# A minibinder along the strand and loops of an S26 peptidase domain

The starting design was a 71-residue minibinder that lay along a strand of its target, a peptidase S26 domain-containing protein from Alphaproteobacteria.

Target sequence: MNRTSRAPADAAHARGGRRGPARTALAAGVASGLLGATMAVPFAPLLVWNASDSAPVGLYAVAPGMAVHRGDYAIAWLPERFRRLAARRRYLPFEVPLVKKVAAEKGARVCASGNRITVKGSPVALRRGRDLRGRLLPRWKGCLVLARGEVFLLSRNPRSFDSRYFGPVAGKRVVGRAWPLWTR

Starting design: MPPPRNPATWNREELAEFLRQHLGIDVDADDIDMDVEDNPGGSLRRRVRFVFEHDGQEITVLAWEYDAADQ

Co-folded model of the target and the binder:
Amino acid sequence: MNRTSRAPADAAHARGGRRGPARTALAAGVASGLLGATMAVPFAPLLVWNASDSAPVGLYAVAPGMAVHRGDYAIAWLPERFRRLAARRRYLPFEVPLVKKVAAEKGARVCASGNRITVKGSPVALRRGRDLRGRLLPRWKGCLVLARGEVFLLSRNPRSFDSRYFGPVAGKRVVGRAWPLWTR
Amino acid sequence: MPPPRNPATWNREELAEFLRQHLGIDVDADDIDMDVEDNPGGSLRRRVRFVFEHDGQEITVLAWEYDAADQ
């Protein structure tokens, strides 16, 4: 009697291990969404709480890999050396991404002269020389034209640590587009 | 009455109630997976990830608790 088998139908369809692989596959798909952004990302339903004053405090929906345009909220990482600086100075922990508005995108000219920041020739922000602890803030000067994928991130909060201090942000640092779902 | 606190300080029942009250999403707290990472150093005190299913989609909520210094 060499077979038999008969199917223990339930055991043959054991689903006990499926939760892990399916959730891992979904999470991996979202984590690698930078390369998948070229497809219509119908939504990798990711919600992020913004606790900083650089955008309205509250809950945002995030579409990883989705392109951002002027006027959108973006979720992004600070450029690496400024990410480390912000963490050392406790502006924002190293592990926390930014939620900020896109003030300019590819093709826009952004300029910094003295304390004034302009986008397409229009004044949009002022920057400080020092933070509230008296430490020098980064400065750039001159004019730049944003390349494909670059964004210029500005908040209405005059104390925001953003592109007024560190310039344009490379597209690789943009996690995706964000929308407010509920804010204070 | 103070406004809702950062979800990084919530349990699953508090998230479920927030979702129902403010977003109209009805999910049982027992169906929410919750991962907490306490950070012993630096300015990050806590990272929380909630995962639940809604309308056939797996939704993740990320929140961080930290003290931000003035910029």
């Amino acid at each position: 009697m060499n077979r038999t088998s008969r199917a223990p139908a339930d055991a043959a369809h054991a689903r006990g291990g499926r939760r892990g692989p399916a959730r891992t596959a979904l999470a991996a798909g979202v984590a690698s969404g930078l390369l998948g952004a070229t497809m219509a990302v119908p939504f990798a339903p990711l919600l992020v709480w913004n606790a900083s004053d650089s955008a309205p405090v509250g809950l945002y929906a995030v579409a990883p890999g989705m392109a951002v345009h002027r006027g959108d909220y973006a979720i992004a990482w600070l450029p690496e050396r400024f990410r480390r600086l912000a963490a050392r100075r406790r502006y924002l922990p190293f592990e926390v991404p930014l939620v900020k508005k896109v003030a300019a995108e590819k093709g826009a000219r952004v300029c910094a002269s003295g304390n004034r920041i302009t986008v397409k020739g229009s004044p949009v922000a002022l920057r400080r020389g020092r933070d509230l602890r008296g430490r020098l803030l980064p400065r750039w000067k001159g004019c730049l034209v944003l390349a494909r994928g670059e964004v210029f991130l500005l908040s209405r909060n005059p104390r925001s640590f953003d592109s007024r201090y560190f310039g344009p942000v490379a597209g690789k640092r943009v996690v995706g587009r964000a929308w407010p779902l509920w804010t204070r | 009455m103070p406004p809702p606190r950062n979800p990084a300080t919530w349990n699953r029942e508090e998230l479920a109630e927030f979702l129902r009250q403010h977003l109209g999403i009805d999910v049982d707290a027992d169906d929410i997976d919750m991962d907490v990472e306490d950070n012993p150093g630096g300015s990050l005190r806590r990272r929380v990830r909630f995962v639940f299913e809604h309308d056939g989609q797996e939704i993740t909520v990320l929140a961080w608790e930290y003290d931000a210094a003035d910029q």

The binder's third strand paired with the target through backbone hydrogen bonds, from Thr60 and Leu62 to target Pro45, Leu47 and Trp49. Its N-terminal loop and first helix leaned on target Trp49, Leu181 and Trp182, while its C-terminal tail reached the loops bearing target Arg90, Leu132 and Phe161.

All structures and effects described here came from computational prediction, and none was confirmed by experiment. Each candidate carried two swaps in the binder, made on the best design so far.

## The terminal loops and the paired strand

The first candidate combined p.Pro7Leu, at a loop residue resting on target Trp49, with p.Ala69Asp, at a tail residue that lay against target Arg90 and shared a backbone hydrogen bond with it. It scored above the start, and both swaps were carried forward. Leu7 stayed on Trp49, now joined by binder Trp10, while Asp69 kept the Arg90 contacts and added a salt bridge to target Arg133. An acid plausibly suited this arginine-rich patch, although either swap could have supplied the gain.

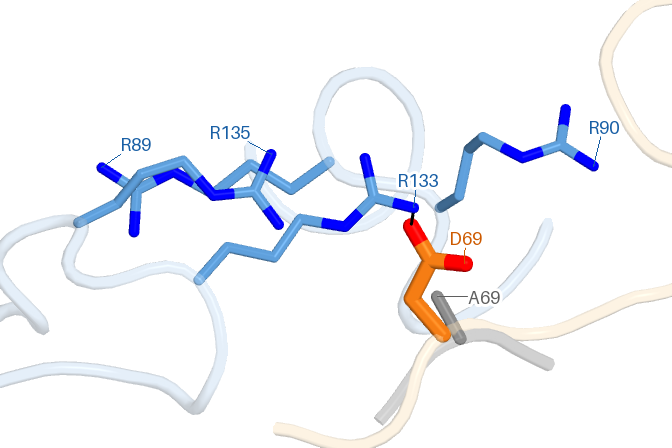
The p.Ala69Asp swap near Arg89, Arg90, Arg133 and Arg135, with the old side chain gray, the new one orange and target residues blue. In every panel, a dashed line is a polar contact in that particular model; some don't hold up in repeat predictions, and the text doesn't count them.

Next, p.Pro4Ser replaced a loop proline touching target Trp182, and p.Ile59Leu altered a strand residue lying on target Pro45 and Leu47. The candidate scored level with the best design so far and was not kept. Ser4 only grazed target Arg184, and Leu59 made no lasting contact, suggesting that the original packing contributed little.

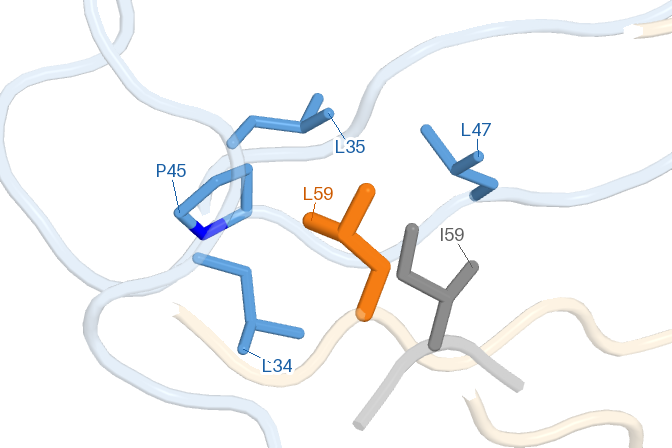
The p.Ile59Leu swap with target Leu34, Leu35, Pro45 and Leu47.

Binder Arg5, which brushed target Trp49, and Leu62, which sat against target Leu46 within the strand pairing, received p.Arg5Ala and p.Leu62Asn. A predicted loss followed, and the pair was discarded. Ala5 still brushed Trp49, but binder Trp10 left it. Asn62 kept the backbone bonds without the Leu46 contact, and a polar amide may have been ill suited to these nonpolar surroundings.

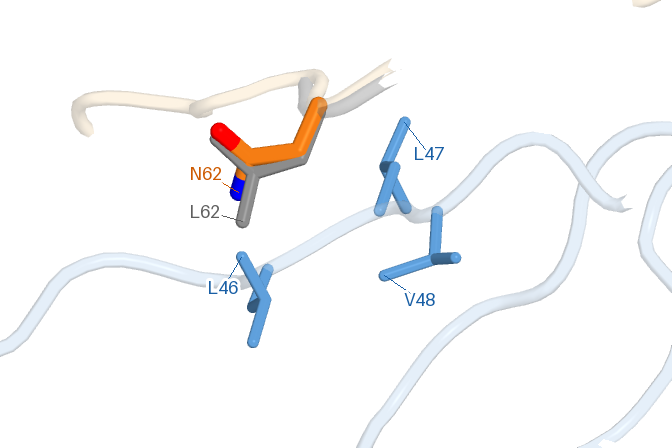
The p.Leu62Asn swap beside target Leu46, Leu47 and Val48.

The swaps p.Leu7Met and p.Glu58Met changed the loop leucine on target Trp49 and a strand residue skimming target Ala44 and Pro45. With no real predicted change, neither was adopted. Met7 reached both Trp49 and Leu59 of the target, perhaps offsetting the departure of binder Trp10 from Trp49. Met58 remained peripheral.

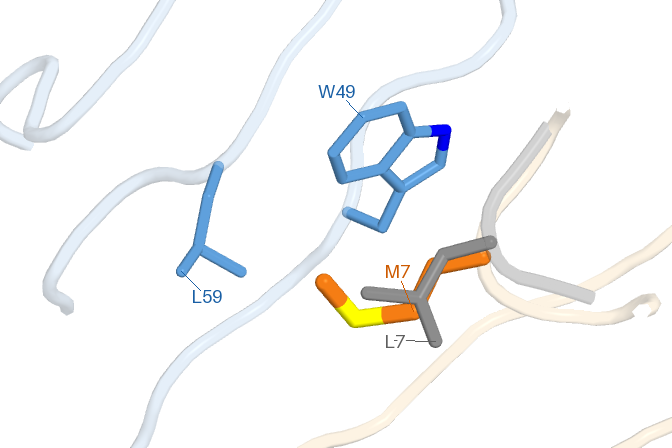
The p.Leu7Met swap with target Trp49 and Leu59.

Another candidate joined p.Trp10Met, removing a loop ring from target Trp49, to p.Asp70Ala, removing a tail acid that touched target Leu132 and formed a salt bridge with target Arg159. It scored about the same and was set aside. Met10 found no stable partner, and Ala70 retained only Leu132. Apparently neither the ring contact nor the salt bridge was essential.

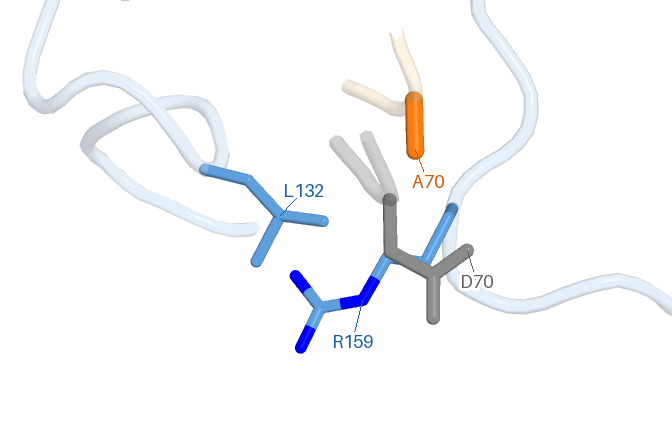
The p.Asp70Ala swap near target Leu132 and Arg159.

## The first helix and the flanking contacts

In the helix, His22 lay against target Trp182 and hydrogen-bonded to it. The swap p.His22Phe came with p.Glu58Arg, at the strand position beside target Ala44 and Pro45. The prediction hardly moved, so the best design so far stood. Phe22 preserved the ring contact without the hydrogen bond, hinting that packing sufficed, and Arg58 stayed at the margin despite its reversed charge.

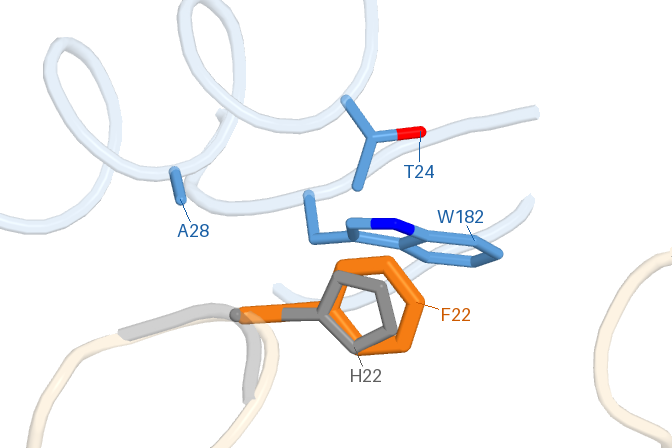
The p.His22Phe swap with target Thr24, Ala28 and Trp182, the old binder laid onto the new pose.

A second helix residue on target Trp182 was changed by p.Phe18Glu, alongside p.Asp67Lys in the tail, where the aspartate had grazed target Arg90. This candidate scored far below the best design so far and was dropped. Glu18 scarcely reached Trp182, Lys67 held no contact, and binder Asp69 lost its backbone bond to target Arg90 and its salt bridge to target Arg133. Exchanging a nonpolar ring for a charge could have been costly, as could adding a lysine near the target's arginines.

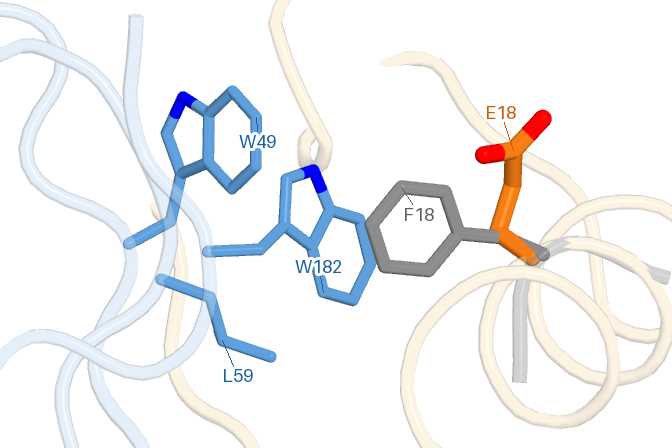
The p.Phe18Glu swap with target Trp49, Leu59 and Trp182.

Two loop positions followed, with p.Ser43Lys at a residue lightly touching target Arg90 and Pro93, and p.Gly56Met at one with no regular partner. There was neither a predicted gain nor a loss, and the swaps were left behind. Lys43 hydrogen-bonded to the backbone of target Ala87, and binder Gln71 added bonds to the backbone of target Arg159 and Ser160, while Met56 stayed free. These extra polar contacts may have competed with water for little net benefit.

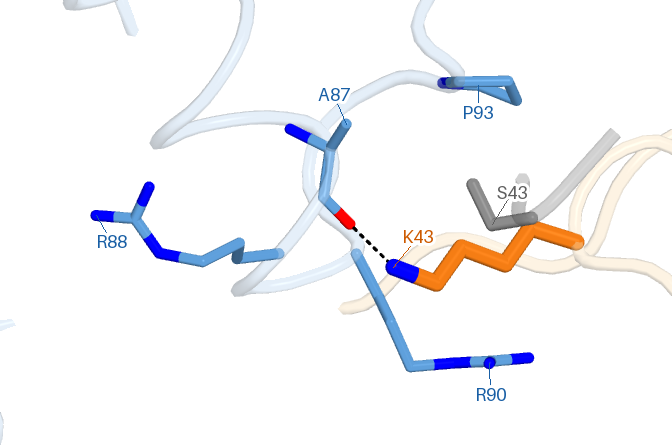
The p.Ser43Lys swap near target Ala87, Arg88, Arg90 and Pro93.

## The third strand and its neighboring loops

The swap p.Leu62Pro fell on the strand residue that touched target Leu46 and bonded to the backbone of target Leu47 and Trp49. Its companion, p.Gln71Asp, changed the last residue, which lay on target Tyr91 and Phe161 and made hydrogen bonds to Arg128 and Phe161. The predicted loss was large, and the candidate was rejected. The binder shifted, Pro62 touched only target Val48, binder Thr60 lost its bond to target Pro45, and Asp71 merely brushed Tyr91. Proline has no backbone amide hydrogen to donate, so broken strand pairing was a likely cause, though the loosened tail may have contributed.

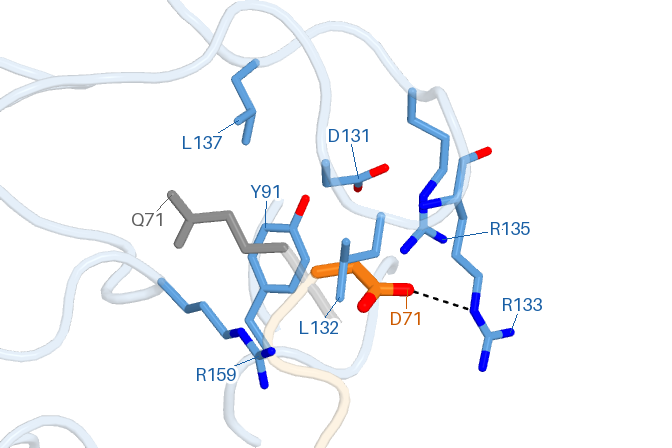
The p.Gln71Asp swap among target Tyr91, Asp131, Leu132, Arg133, Arg135, Leu137 and Arg159.

Binder Thr60 touched target Leu46 and paired with the backbone of target Pro45 and Leu47. It received p.Thr60Arg, while p.Asp70Ala again removed the acid beside target Leu132 and Arg159. The result was level, and nothing was carried forward. Arg60 kept all the threonine's contacts, as might be expected where the backbone did most of the work. Ala70 again gave up the salt bridge without evident cost.

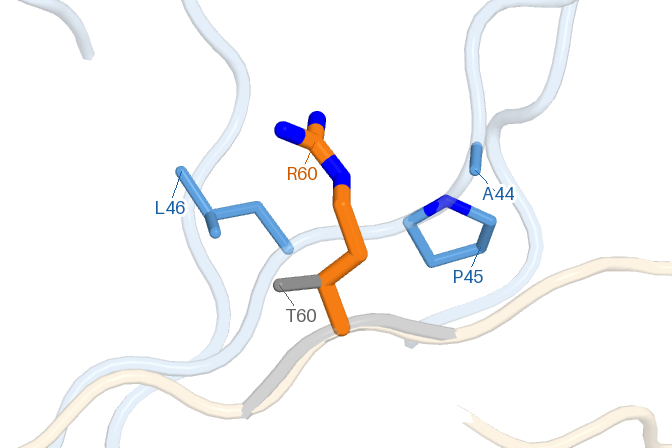
The p.Thr60Arg swap with target Ala44, Pro45 and Leu46, the old binder laid onto the new pose.

Along the same strand, p.Glu58Asp shortened the acid skimming target Ala44 and Pro45, and p.Ala63Leu enlarged a residue just within reach of target Trp49. The candidate scored below the best design so far and went no further. Asp58 only grazed Pro45. Leu63 pressed on Trp49, as did binder Phe18, but the binder moved and its Ile59 left Pro45. The added bulk may have displaced the strand.

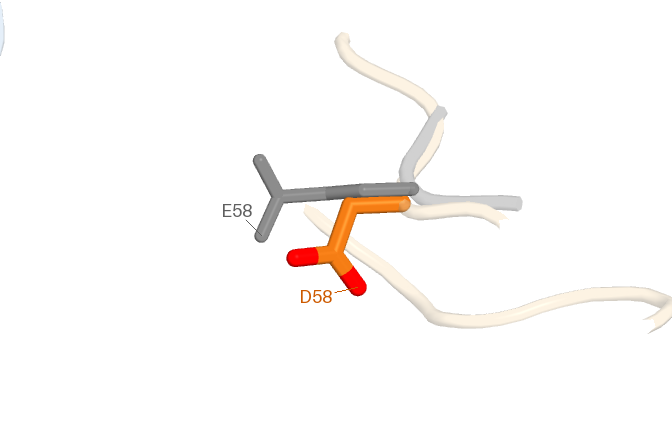
The p.Glu58Asp swap, the old binder laid onto the new pose, with no target residue close enough to be drawn.

The next candidate paired p.Leu44Ile, at a loop residue on target Pro93 and Glu95, with p.Asp69Val, at the tail acid contacting target Arg90 and Arg133. Essentially no change was predicted, and it was not retained. Ile44 additionally reached target Val96, while Val69 kept the Arg90 contacts but lost the salt bridge. Either that bridge was worth little or the extra packing compensated for it.

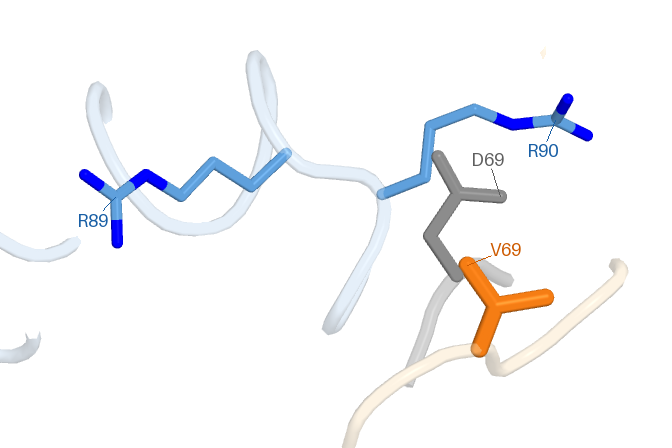
The p.Asp69Val swap near target Arg89 and Arg90, the old binder laid onto the new pose.

With p.Val61Ile and p.Ala68Gly, the strand residue on target Leu47 grew and a tail residue grazing target Arg90 and Tyr91 shrank. The pair scored alongside the best design so far without replacing it. Both positions kept their contacts, although binder Asp69 and Asp70 no longer packed against target Arg90 and Leu132, respectively. Position 61 seemed to have room for another carbon.

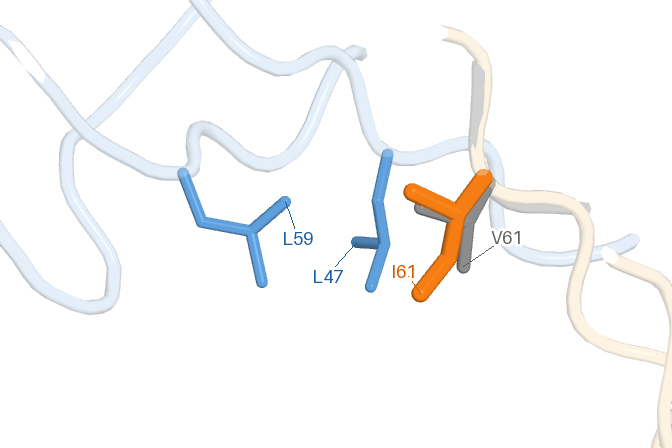
The p.Val61Ile swap beside target Leu47 and Leu59.

The swap p.Ala63Leu returned at the position bordering target Trp49, now with p.Glu58Gln at the one bordering target Ala44 and Pro45. A large predicted loss ruled the candidate out. Gln58 hardly touched the target, Leu63 again met Trp49, and the binder again shifted, this time with its Trp10 leaving Trp49. Because position 58 had tolerated methionine and arginine, the shared leucine was the likelier cause, though the contacts did not explain why this loss was larger.

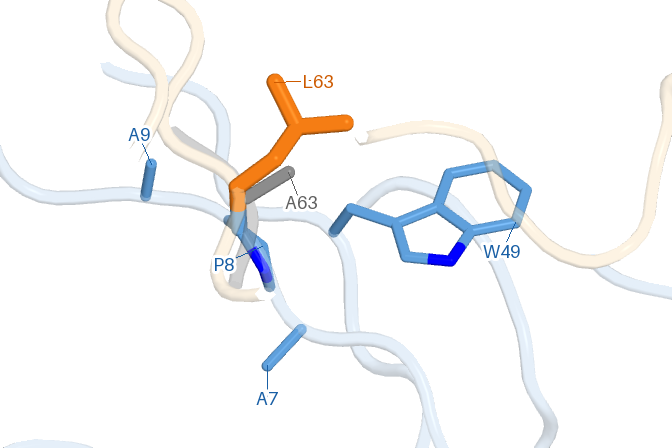
The p.Ala63Leu swap with target Ala7, Pro8, Ala9 and Trp49, the old binder laid onto the new pose.

## The surfaces around target Trp49 and Tyr91

The loop ring on target Trp49 was replaced through p.Trp10Leu, and the tail acid contacting target Leu132 and Arg159 through p.Asp70Met. This brought a predicted gain, and the candidate became the best design so far. Leu10 made no steady contact, though binder Pro3 and Arg5 gained backbone hydrogen bonds to target Arg184 and Trp49, respectively. Met70 settled among target Tyr91, Leu137, Phe161 and Tyr165, while binder Gln71 gave up its packing on Phe161. A long, flexible, nonpolar side chain probably filled this largely aromatic pocket as aspartate and alanine could not, but Leu10 may have shared in the gain.

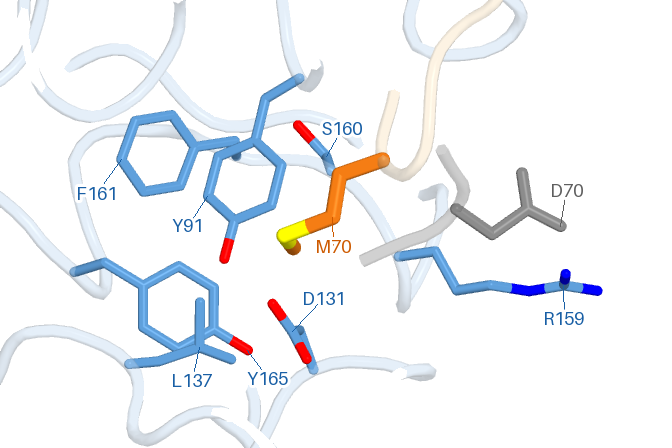
The p.Asp70Met swap among target Tyr91, Asp131, Leu137, Arg159, Ser160, Phe161 and Tyr165.

On that design, p.Val61Leu and p.Leu62Met changed the strand residues lying on target Leu47 and Leu46, respectively. The prediction was about unchanged, and both were passed over. Leu61 reached target Leu59 as well as Leu47. Met62 kept the backbone pairing but, like asparagine earlier, lost Leu46. That contact alone therefore seemed unlikely to explain the earlier loss, and nonpolar character may have mattered more.

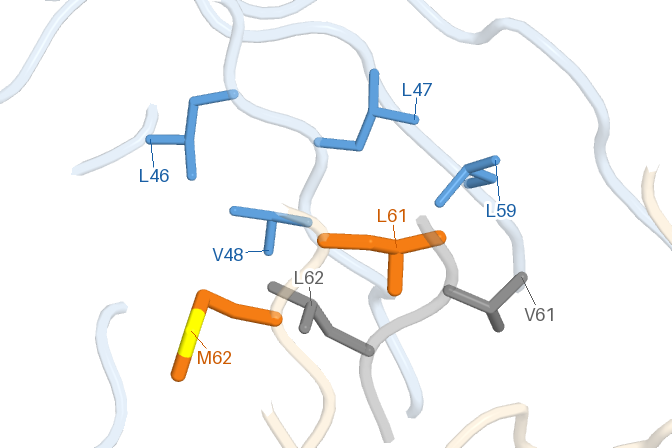
The p.Leu62Met and p.Val61Leu swaps with target Leu46, Leu47, Val48 and Leu59.

The swaps p.Leu44Trp and p.Ala63Arg enlarged the loop residue on target Pro93 and Glu95 and the strand residue at the edge of target Trp49. The candidate fell far below the best design so far and was abandoned. Trp44 kept both partners and added a hydrogen bond to Glu95. Arg63 pressed on Trp49, and binder Pro3 and Arg5 lost their recently gained backbone bonds. Crowding at position 63 would fit all the candidates that enlarged it, although Trp44 could not be cleared.

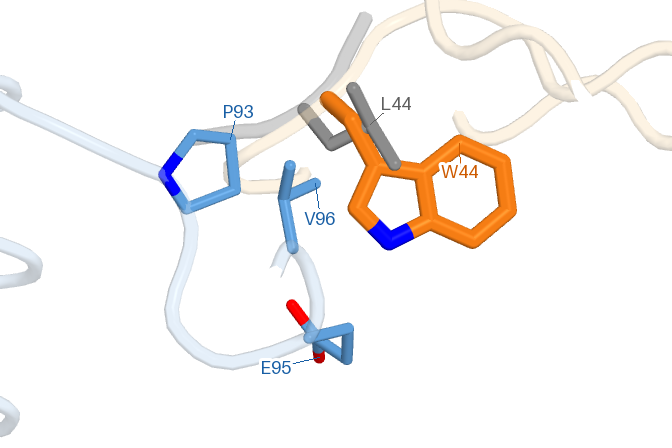
The p.Leu44Trp swap with target Pro93, Glu95 and Val96.

## The interface as a whole

The best design overall carried p.Pro7Leu, p.Trp10Leu, p.Ala69Asp and p.Asp70Met. It scored far above the start, and its interface was predicted with confidence.

Final design: MPPPRNLATLNREELAEFLRQHLGIDVDADDIDMDVEDNPGGSLRRRVRFVFEHDGQEITVLAWEYDADMQ

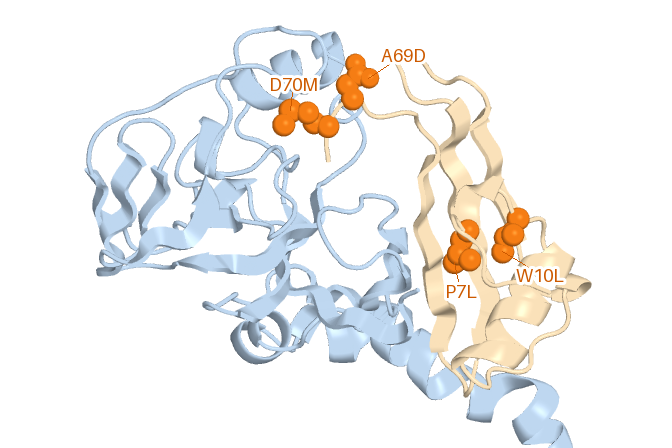
The whole final complex, with the target pale blue, the binder pale orange and side chains differing from the start as orange spheres.

The predictions favored an intact strand pairing from binder positions 60 and 62 to target Pro45, Leu47 and Trp49, with aliphatic or similarly nonpolar side chains at 61 and 62 and a small alanine at 63. Around it, they favored a nonpolar residue at 7 on target Trp49 and rings at 18 and 22 on target Trp182. Binder Trp64 and Tyr66 covered the target loop around Val96, but were never varied.

In the tail, the predictions favored methionine at 70 in the pocket of target Tyr91, Leu137, Phe161 and Tyr165, with glutamine retained at 71. Aspartate at 69 complemented target Arg133 and Arg135 in the final model, although valine had been tolerated there, and positions 43, 56 and 58 appeared permissive. The features to avoid, each seen only alongside a second swap, were proline or asparagine at 62, bulk at 63, an acid at 18 or 71, and possibly lysine at 67 or tryptophan at 44.